Scientist: The target is an Olee1-like protein from Malpighiales, possibly just one domain of it. Where does our nanobody sit?

Colleague: On a patch of strands and neighbouring loops. The structures and binding outcomes are all predictions from a computer model, not measurements.

Scientist: The target sequence is: MAKSYLIALCFYSILSYAYADSWMVEGKVYCDSCRVEFETKLTQSLPGATVRLECRERDNGTVTYTVEGISDSKGSYHMEVPGEHEDEICEVKTVKSSREDCGEPFKGNVRARILLTKNVGVLGRRRFANPLGFMTKKPHTECNKVLEDMGFLPSEVEL

The starting binder is: QVQLQESGGGLVQAGGSLRLSCAASGTIVKDYVMGWYRQAPGKQREWVAGINTNGRTVYADFVKGRFTISRDNAKNTVFLQMNSLKPEDTAVYYCNREDDSYYDDDDPWGKGTQVTVSS

A model of the two together, with the target as the first chain:
Amino acid sequence: MAKSYLIALCFYSILSYAYADSWMVEGKVYCDSCRVEFETKLTQSLPGATVRLECRERDNGTVTYTVEGISDSKGSYHMEVPGEHEDEICEVKTVKSSREDCGEPFKGNVRARILLTKNVGVLGRRRFANPLGFMTKKPHTECNKVLEDMGFLPSEVEL
Amino acid sequence: QVQLQESGGGLVQAGGSLRLSCAASGTIVKDYVMGWYRQAPGKQREWVAGINTNGRTVYADFVKGRFTISRDNAKNTVFLQMNSLKPEDTAVYYCNREDDSYYDDDDPWGKGTQVTVSS
Repeated sequence: MAKSYLIALCFYSILSYAYADSWMVEGKVYCDSCRVEFETKLTQSLPGATVRLECRERDNGTVTYTVEGISDSKGSYHMEVPGEHEDEICEVKTVKSSREDCGEPFKGNVRARILLTKNVGVLGRRRFANPLGFMTKKPHTECNKVLEDMGFLPSEVEL
Repeated sequence: QVQLQESGGGLVQAGGSLRLSCAASGTIVKDYVMGWYRQAPGKQREWVAGINTNGRTVYADFVKGRFTISRDNAKNTVFLQMNSLKPEDTAVYYCNREDDSYYDDDDPWGKGTQVTVSS
């Protein structure tokens, strides 16, 4: 009786402490079948992809916090981040794809900045990062048509 | 040097259960995203399940509700509990530590553990 009560109190205190100061960092990972580093109707959600949140000091770039997550069946990840990070630069980056055929990292859009602060007009502690992705080795055969339908000039989509 | 050793495979009838183990040395499994993959003959290796560093689990749609990934940090071991097995689950199963390698033609996959589900 007494042991069970003490264990429950300790468990309750740990849970309360953890949730009181945690952020939830969320985002999506996709497979970019057109190699354009943005979503098109030909992109696919990328389940099982690994991402990393890194927080760094603003003035010297020293890493202060890291956590890794993995995307779910919808390509979404959810990383719980304890503590306060408002004086840091926090970014989510892709680490590893779950698909060999869609594992080439982006060259430009490899990181998504995320602000872990209450001072940005967003209520609560959920924060959404911009989508990140990996590329296929070759563009899907329909990519030129899809990109033209989105308003890109032929010279913008392929030689 | 990181070493991952898969075990617990075998032959089982459809509807049965197996529990796979991935014992690790030279790494600490709680510090990394850990995953299970499978490869059937003539098919690409495919992701099955993952567990992130804070213990959140995710599953491919084809195993959701039947498989459970877990981690025992004291034993430095990752598990895959497989229930309601189907013949299409027949494959070699691999665990992997997800690191910074994006393309890995020389990925040091282990031998894996064979799971065979008879009808």

Numbering runs sequentially along each chain, not by an antibody scheme. The best design so far is the template for each new one. What would you expect from changing binder Tyr59 to Ser and Asp100 to Tyr? Tyr59, in CDR2, grazes target Ser73, and Asp100, in CDR3, forms a salt bridge with target Arg52.

Colleague: Expect stronger binding, probably, so this becomes the template. Ser59 still grazes Ser73, Tyr100 only brushes target Lys96, and binder Val58 loses its contact with target Ser71. The contacts don't explain the gain, but the salt bridge appears dispensable.

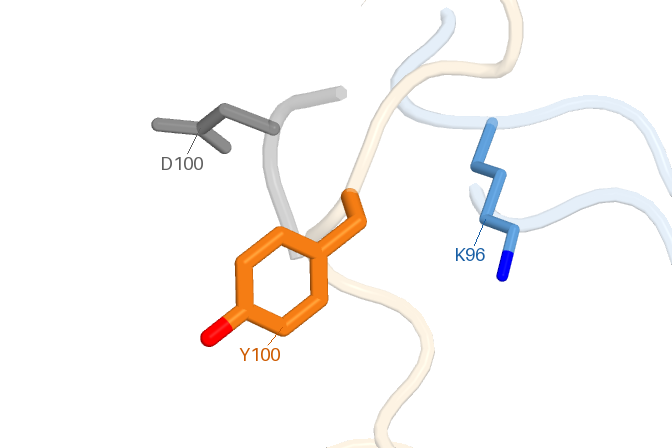
Asp100 to Tyr near target Lys96, with the old side chain gray, the new one orange and target residues blue. Throughout, dashed lines are the polar contacts of just the one model drawn; only those that persist from model to model count as bonds in the text.

Scientist: Tell me whether Glu98 to Tyr with Tyr102 to Pro leaves predicted binding better or worse. In CDR3, Glu98 pairs with target Lys96, while Tyr102 now has no lasting contact.

Colleague: Far worse, by prediction, with no reliable pose. Tyrosine cannot replace the charge pairing, and proline restricts the loop's backbone, so either could be responsible.

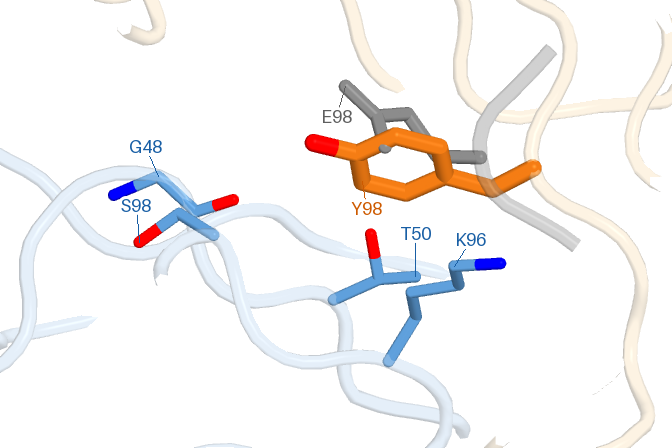
Glu98 to Tyr, with target Gly48, Thr50, Lys96 and Ser98.

Scientist: Is it bad news to change Asn52 to His, Tyr102 to His and Tyr103 to Phe? Asn52, in CDR2, rests on target Gly69, and neither tyrosine has a steady partner.

Colleague: Yes, predicted binding falls sharply and the placement becomes uncertain. Histidine may be too bulky so close to the target strand, though the CDR3 substitutions could contribute.

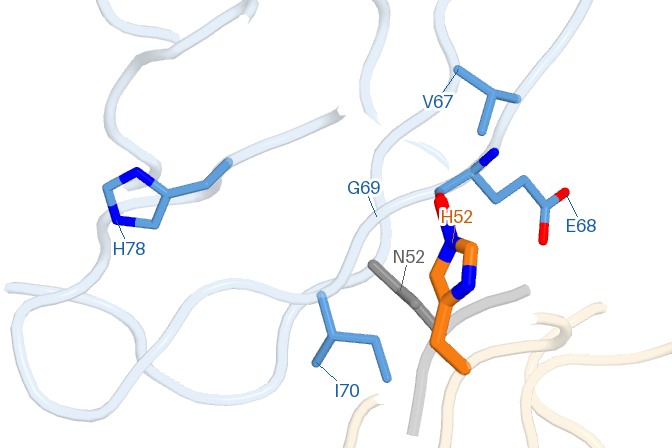
Asn52 to His, with target Glu68, Gly69 and Ile70.

Scientist: How would predicted binding shift with Arg97 to Tyr alone? This CDR3 arginine just brushes target Lys96.

Colleague: It would likely weaken greatly, and the model finds no convincing pose. So faint a contact doesn't explain that. Perhaps Arg97 supports the loop's shape from its base.

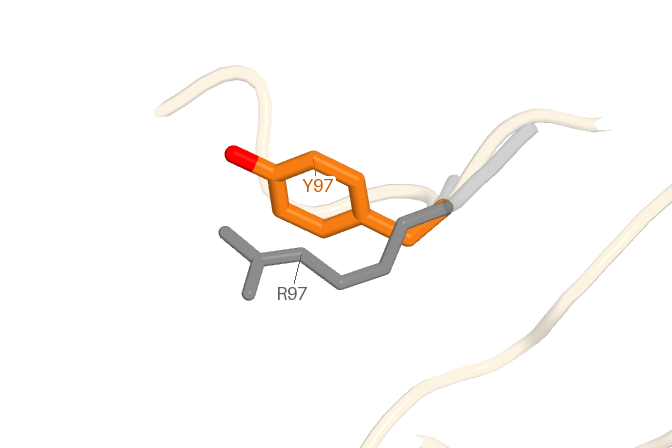
Arg97 to Tyr, with no target residue close enough to draw.

Scientist: If we introduce Asn52 to Lys and Glu98 to Asp, should we expect improvement? The old residues meet target Gly69 and Lys96, respectively.

Colleague: No, expect a steep decline, without a dependable pose. Aspartate keeps the charge but may be too short to reach Lys96, and lysine may crowd the strand. These effects can't be separated here.

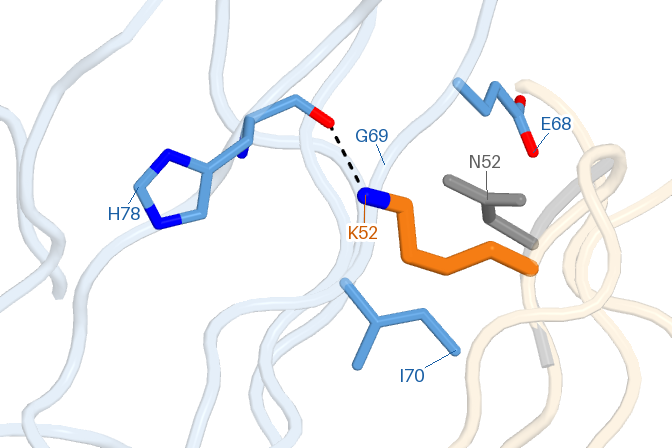
Asn52 to Lys, with target Glu68, Gly69 and Ile70.

Scientist: Is a design with Val33 to Thr, Thr53 to His and Val58 to Lys predicted to bind better or worse? Val33, in CDR1, packs against target Thr50, Glu68, Gly69 and Ile70. In CDR2, Thr53 hydrogen-bonds to the Glu68 backbone, and Val58 lies against Ile70 and Asp72.

Colleague: Far worse than the template, the model predicts, and it cannot settle on a placement. Both valines become polar, which plausibly spoils the packing around Ile70, and histidine may break the hydrogen bond.

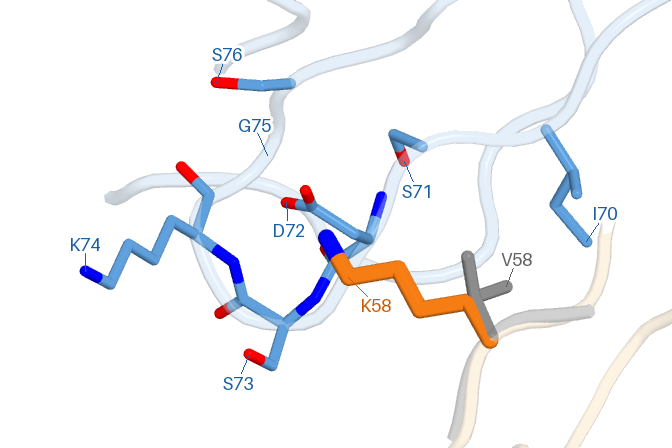
Val58 to Lys, with target Ile70, Ser71 and Asp72.

Scientist: What would you expect from Tyr102 to Pro with Tyr103 to Trp? Neither CDR3 tyrosine holds a steady contact.

Colleague: Expect weaker binding, likely, with the pose in doubt. Both designs containing Pro102 decline, which suggests an unhelpful backbone constraint, but neither tests it alone.

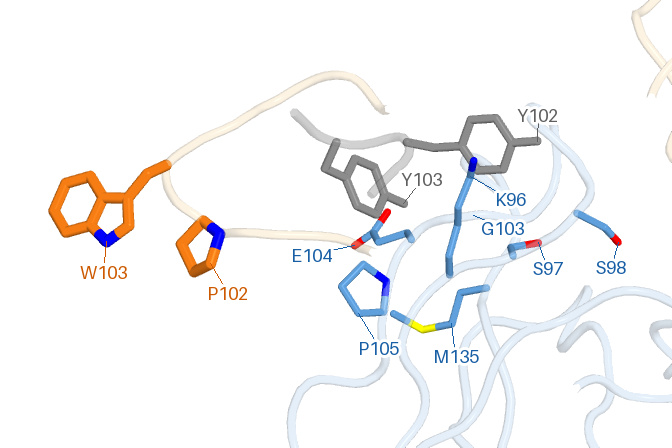
Tyr102 to Pro and Tyr103 to Trp, with target Lys96, Ser97, Ser98 and Pro105.

Scientist: Tell me how Val58 to Phe with Tyr100 to Ala compares. Val58 sits against target Ile70 and Asp72, and Tyr100 skims Lys96.

Colleague: Much worse in the prediction, with no trustworthy pose. Phenylalanine is hydrophobic but may not fit the valine's space, while alanine removes a ring that could support CDR3.

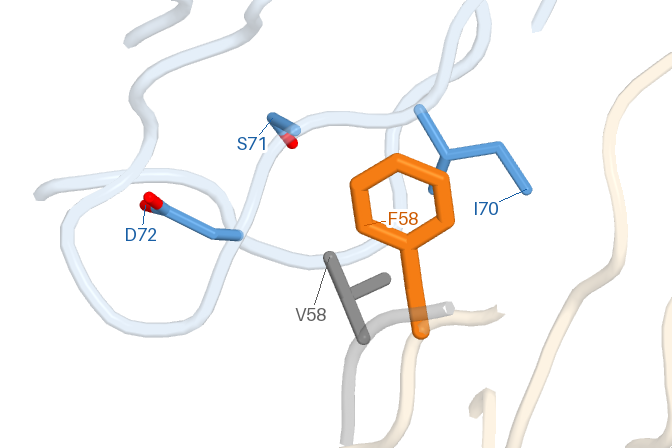
Val58 to Phe, with target Ile70, Ser71 and Asp72.

Scientist: Is Asn52 to Ser with Tyr103 to Trp bad news? Asn52 contacts target Gly69, and Tyr103 has no regular partner.

Colleague: No, the prediction is good news, and this is the new template. Ser52 meets target Ile70. Trp103 lies along the target from Lys96 to Glu100 and hydrogen-bonds to the Ser97 backbone. Binder Tyr102 gains contact with target Pro105, while framework Trp47 loses Ile70. Tryptophan's broad ring and NH donor plausibly suit this loop, but it brings no gain alongside Pro102, and Ser52 may share the credit.

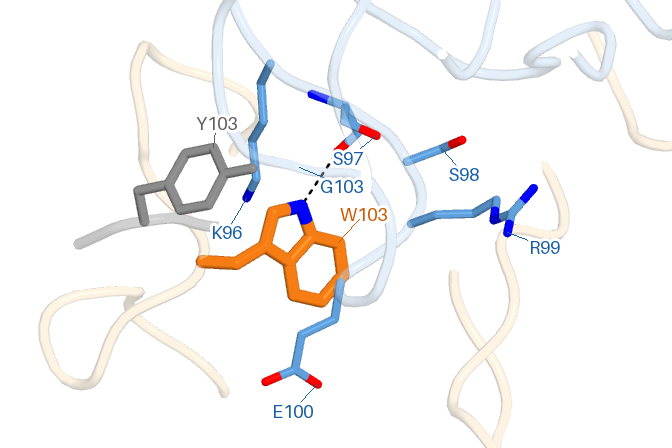
Tyr103 to Trp, with target Lys96, Ser97, Ser98, Arg99 and Glu100.

Scientist: How would modelled binding shift with Thr53 to Leu? In this template, Thr53 makes only glancing contact with target Glu68.

Colleague: It would likely weaken, although Leu53 does pack against Glu68. Leucine puts a greasy group beside an acid and lacks threonine's hydroxyl, so the added contact is probably a poor chemical match.

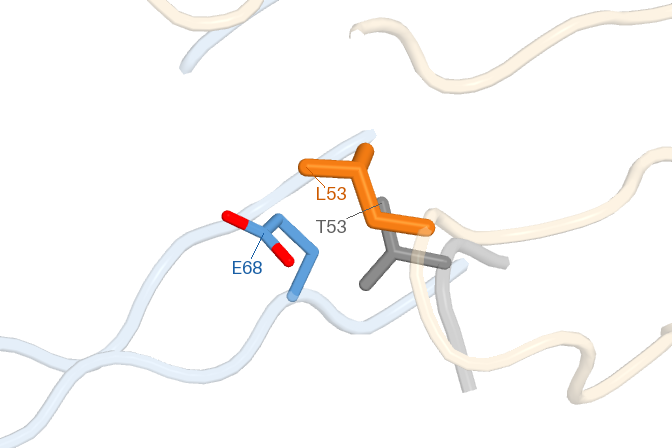
Thr53 to Leu, with target Glu68.

Scientist: Should we expect improvement from Val58 to Ser with Glu98 to Met? Val58 rests on target Ile70, and Glu98 both packs and forms a salt bridge with Lys96.

Colleague: No, expect a large decline and no clear pose. Serine offers less hydrophobic surface and methionine has no charge, so two interactions are probably undermined together.

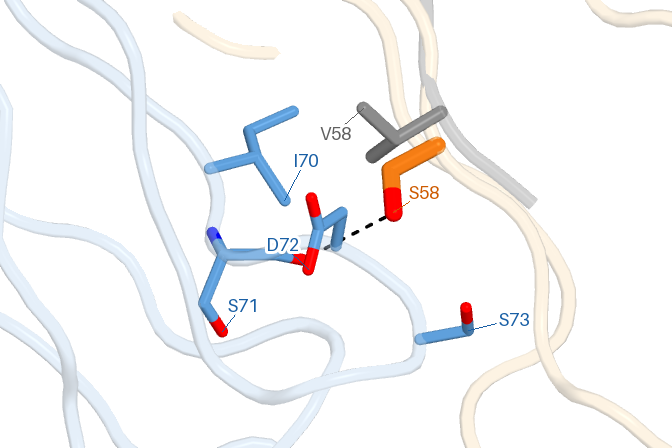
Val58 to Ser, with target Ile70, Ser71, Asp72 and Ser73.

Scientist: Is the Arg56 to Glu design predicted to bind better or worse? This CDR2 arginine now only grazes target His78.

Colleague: Better than the template, by prediction, so it takes over. Glu56 also just grazes His78, but binder Thr53 regains its hydrogen bond to the target's Glu68 backbone. CDR2 may sit more comfortably without arginine. Charge matching is no obvious explanation, since target Glu80 is nearby.

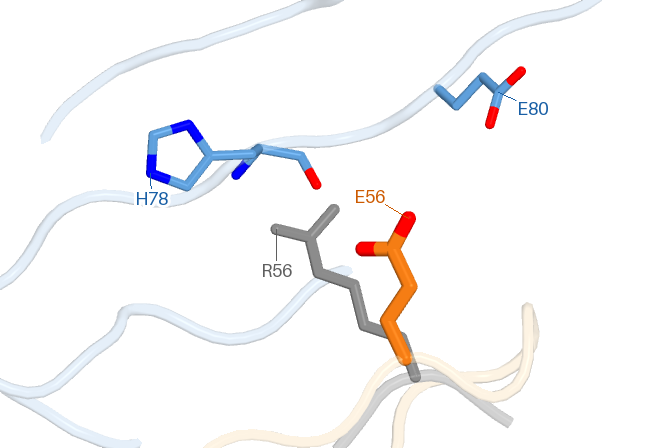
Arg56 to Glu, with target His78 and Glu80.

Scientist: What would you expect from Val58 to Lys, Ser59 to Val and Arg97 to Gln? Val58 contacts target Ile70 and Asp72, Ser59 has no steady partner, and Arg97 skims Lys96.

Colleague: Expect weaker binding, likely. Lys58 keeps both contacts and adds a hydrogen bond to the Ile70 backbone, while Val59 and Gln97 engage nothing consistently. The contacts don't account for the decline. Losing Arg97 may matter, since tyrosine there also fares poorly.

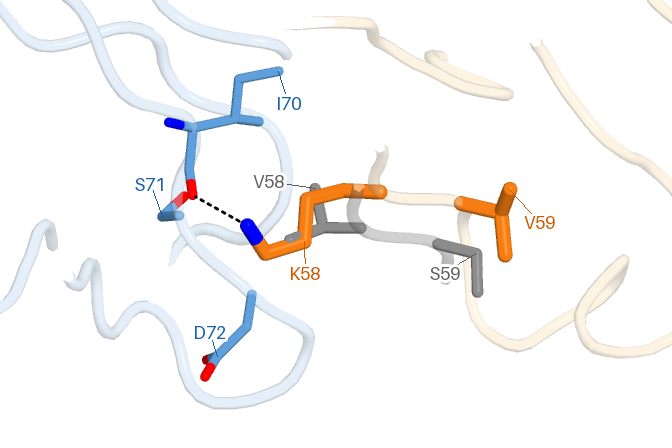
Val58 to Lys and Ser59 to Val, with target Ile70, Ser71 and Asp72.

Scientist: Tell me whether Asp99 to Phe with Tyr100 to Ile is better or worse. In CDR3, Asp99 lightly touches target Arg52, Glu68 and Val95, and Tyr100 brushes Lys96.

Colleague: Far worse, as modelled, with no credible placement. Two nonpolar side chains may suit these largely charged surroundings poorly, or they may reshape the loop.

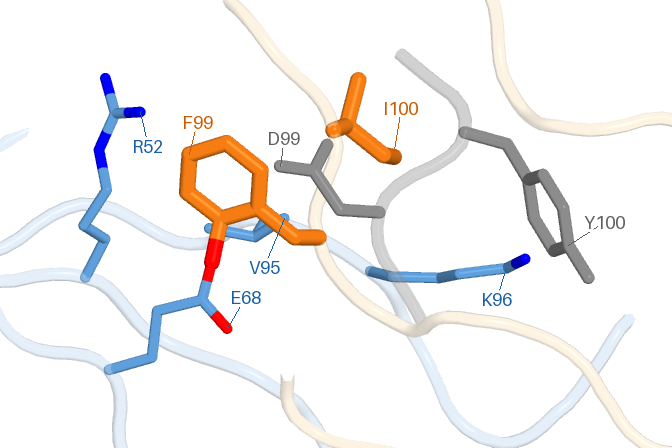
Asp99 to Phe and Tyr100 to Ile, with target Arg52, Glu68, Val95 and Lys96.

Scientist: Is Ser52 to Glu with Ser59 to Thr bad news? Ser52 lies against target Ile70, and Ser59 has no lasting contact.

Colleague: Yes, predicted binding drops a long way and the pose is unresolved. Glutamate brings bulk and a negative charge near target Glu68. I suspect size, since histidine and lysine here also accompany large declines, always with other substitutions.

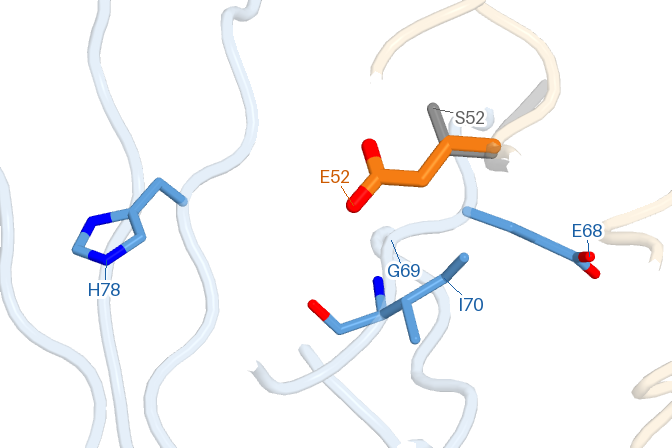
Ser52 to Glu, with target Glu68, Gly69 and Ile70.

Scientist: How would predicted binding shift with Ser52 to Thr, Ser59 to Tyr and Tyr102 to Ser? Ser52 touches target Ile70, and the other two currently have no steady contact.

Colleague: It would probably strengthen, making this the template. Thr52 stays against Ile70, the restored Tyr59 has no regular partner, and Ser102 hydrogen-bonds to target Lys96. Framework Gln44 gains contact with target Asp101, while Thr53 loses its backbone hydrogen bond. Threonine's extra methyl and the new bond to Lys96 could both help, but neither is isolated.

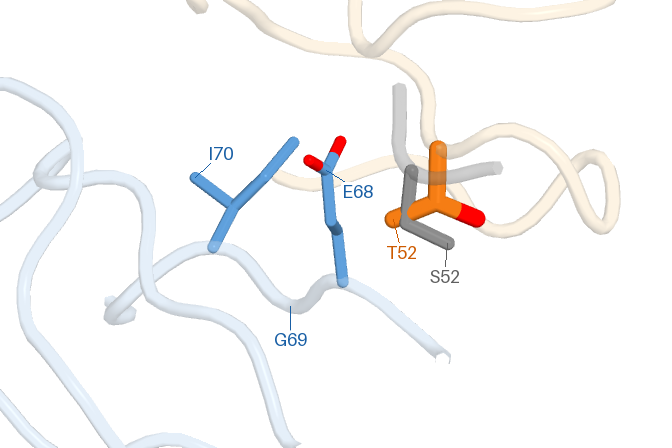
Ser52 to Thr, with target Glu68, Gly69 and Ile70.

Scientist: Should we expect improvement from Asn54 to Ile, Val58 to Leu and Ser102 to Gln? Asn54, in CDR2, grazes target Val67, Val58 meets Ile70 and Asp72, and Ser102 hydrogen-bonds to Lys96.

Colleague: No, expect a severe decline, with no reliable pose. Leucine and glutamine may overreach where shorter residues fit, and isoleucine could disturb the CDR2 turn.

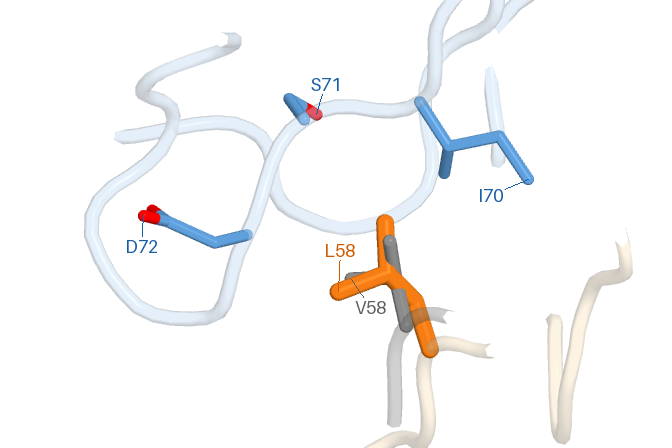
Val58 to Leu, with target Ile70, Ser71 and Asp72.

Scientist: Which design comes out best overall?

Colleague: The one with Thr52, Glu56, Tyr100, Ser102 and Trp103, and with Tyr59 back in place. It is predicted to bind far better than the start, and its modelled interface is confident.

Its sequence is: QVQLQESGGGLVQAGGSLRLSCAASGTIVKDYVMGWYRQAPGKQREWVAGITTNGETVYADFVKGRFTISRDNAKNTVFLQMNSLKPEDTAVYYCNREDYSSWDDDDPWGKGTQVTVSS

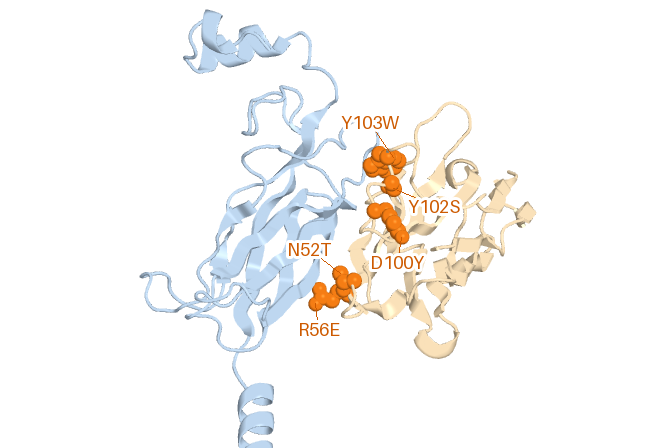
The final complex, with the target pale blue, the binder pale orange and side chains that differ from the start as orange spheres.

Scientist: So what does this target want from a binder?

Colleague: The predictions favor snug packing around target Ile70, supplied by binder Val33, Trp47, Thr52 and Val58. Position 52 seems to need a small polar side chain, and every design replacing Val58 declines, though always with other substitutions present.

They also favor polar partners for target Lys96: a salt bridge from binder Glu98 and hydrogen bonds from Ser102 and framework Tyr37. Next to these, Trp103 covers the target loop from Ser97 to Glu100. The framework adds Gln44 against target Asp101 and a hydrogen bond from Asp61 to target Ser73. At binder position 56, glutamate is preferred to arginine despite the like charge of target Glu80.

The clearest things to avoid in the binder, each tested alone, are tyrosine at 97 and leucine at 53. With less certainty, the predictions disfavor large residues at 52, proline at 102, replacing Glu98 and putting nonpolar residues at both 99 and 100.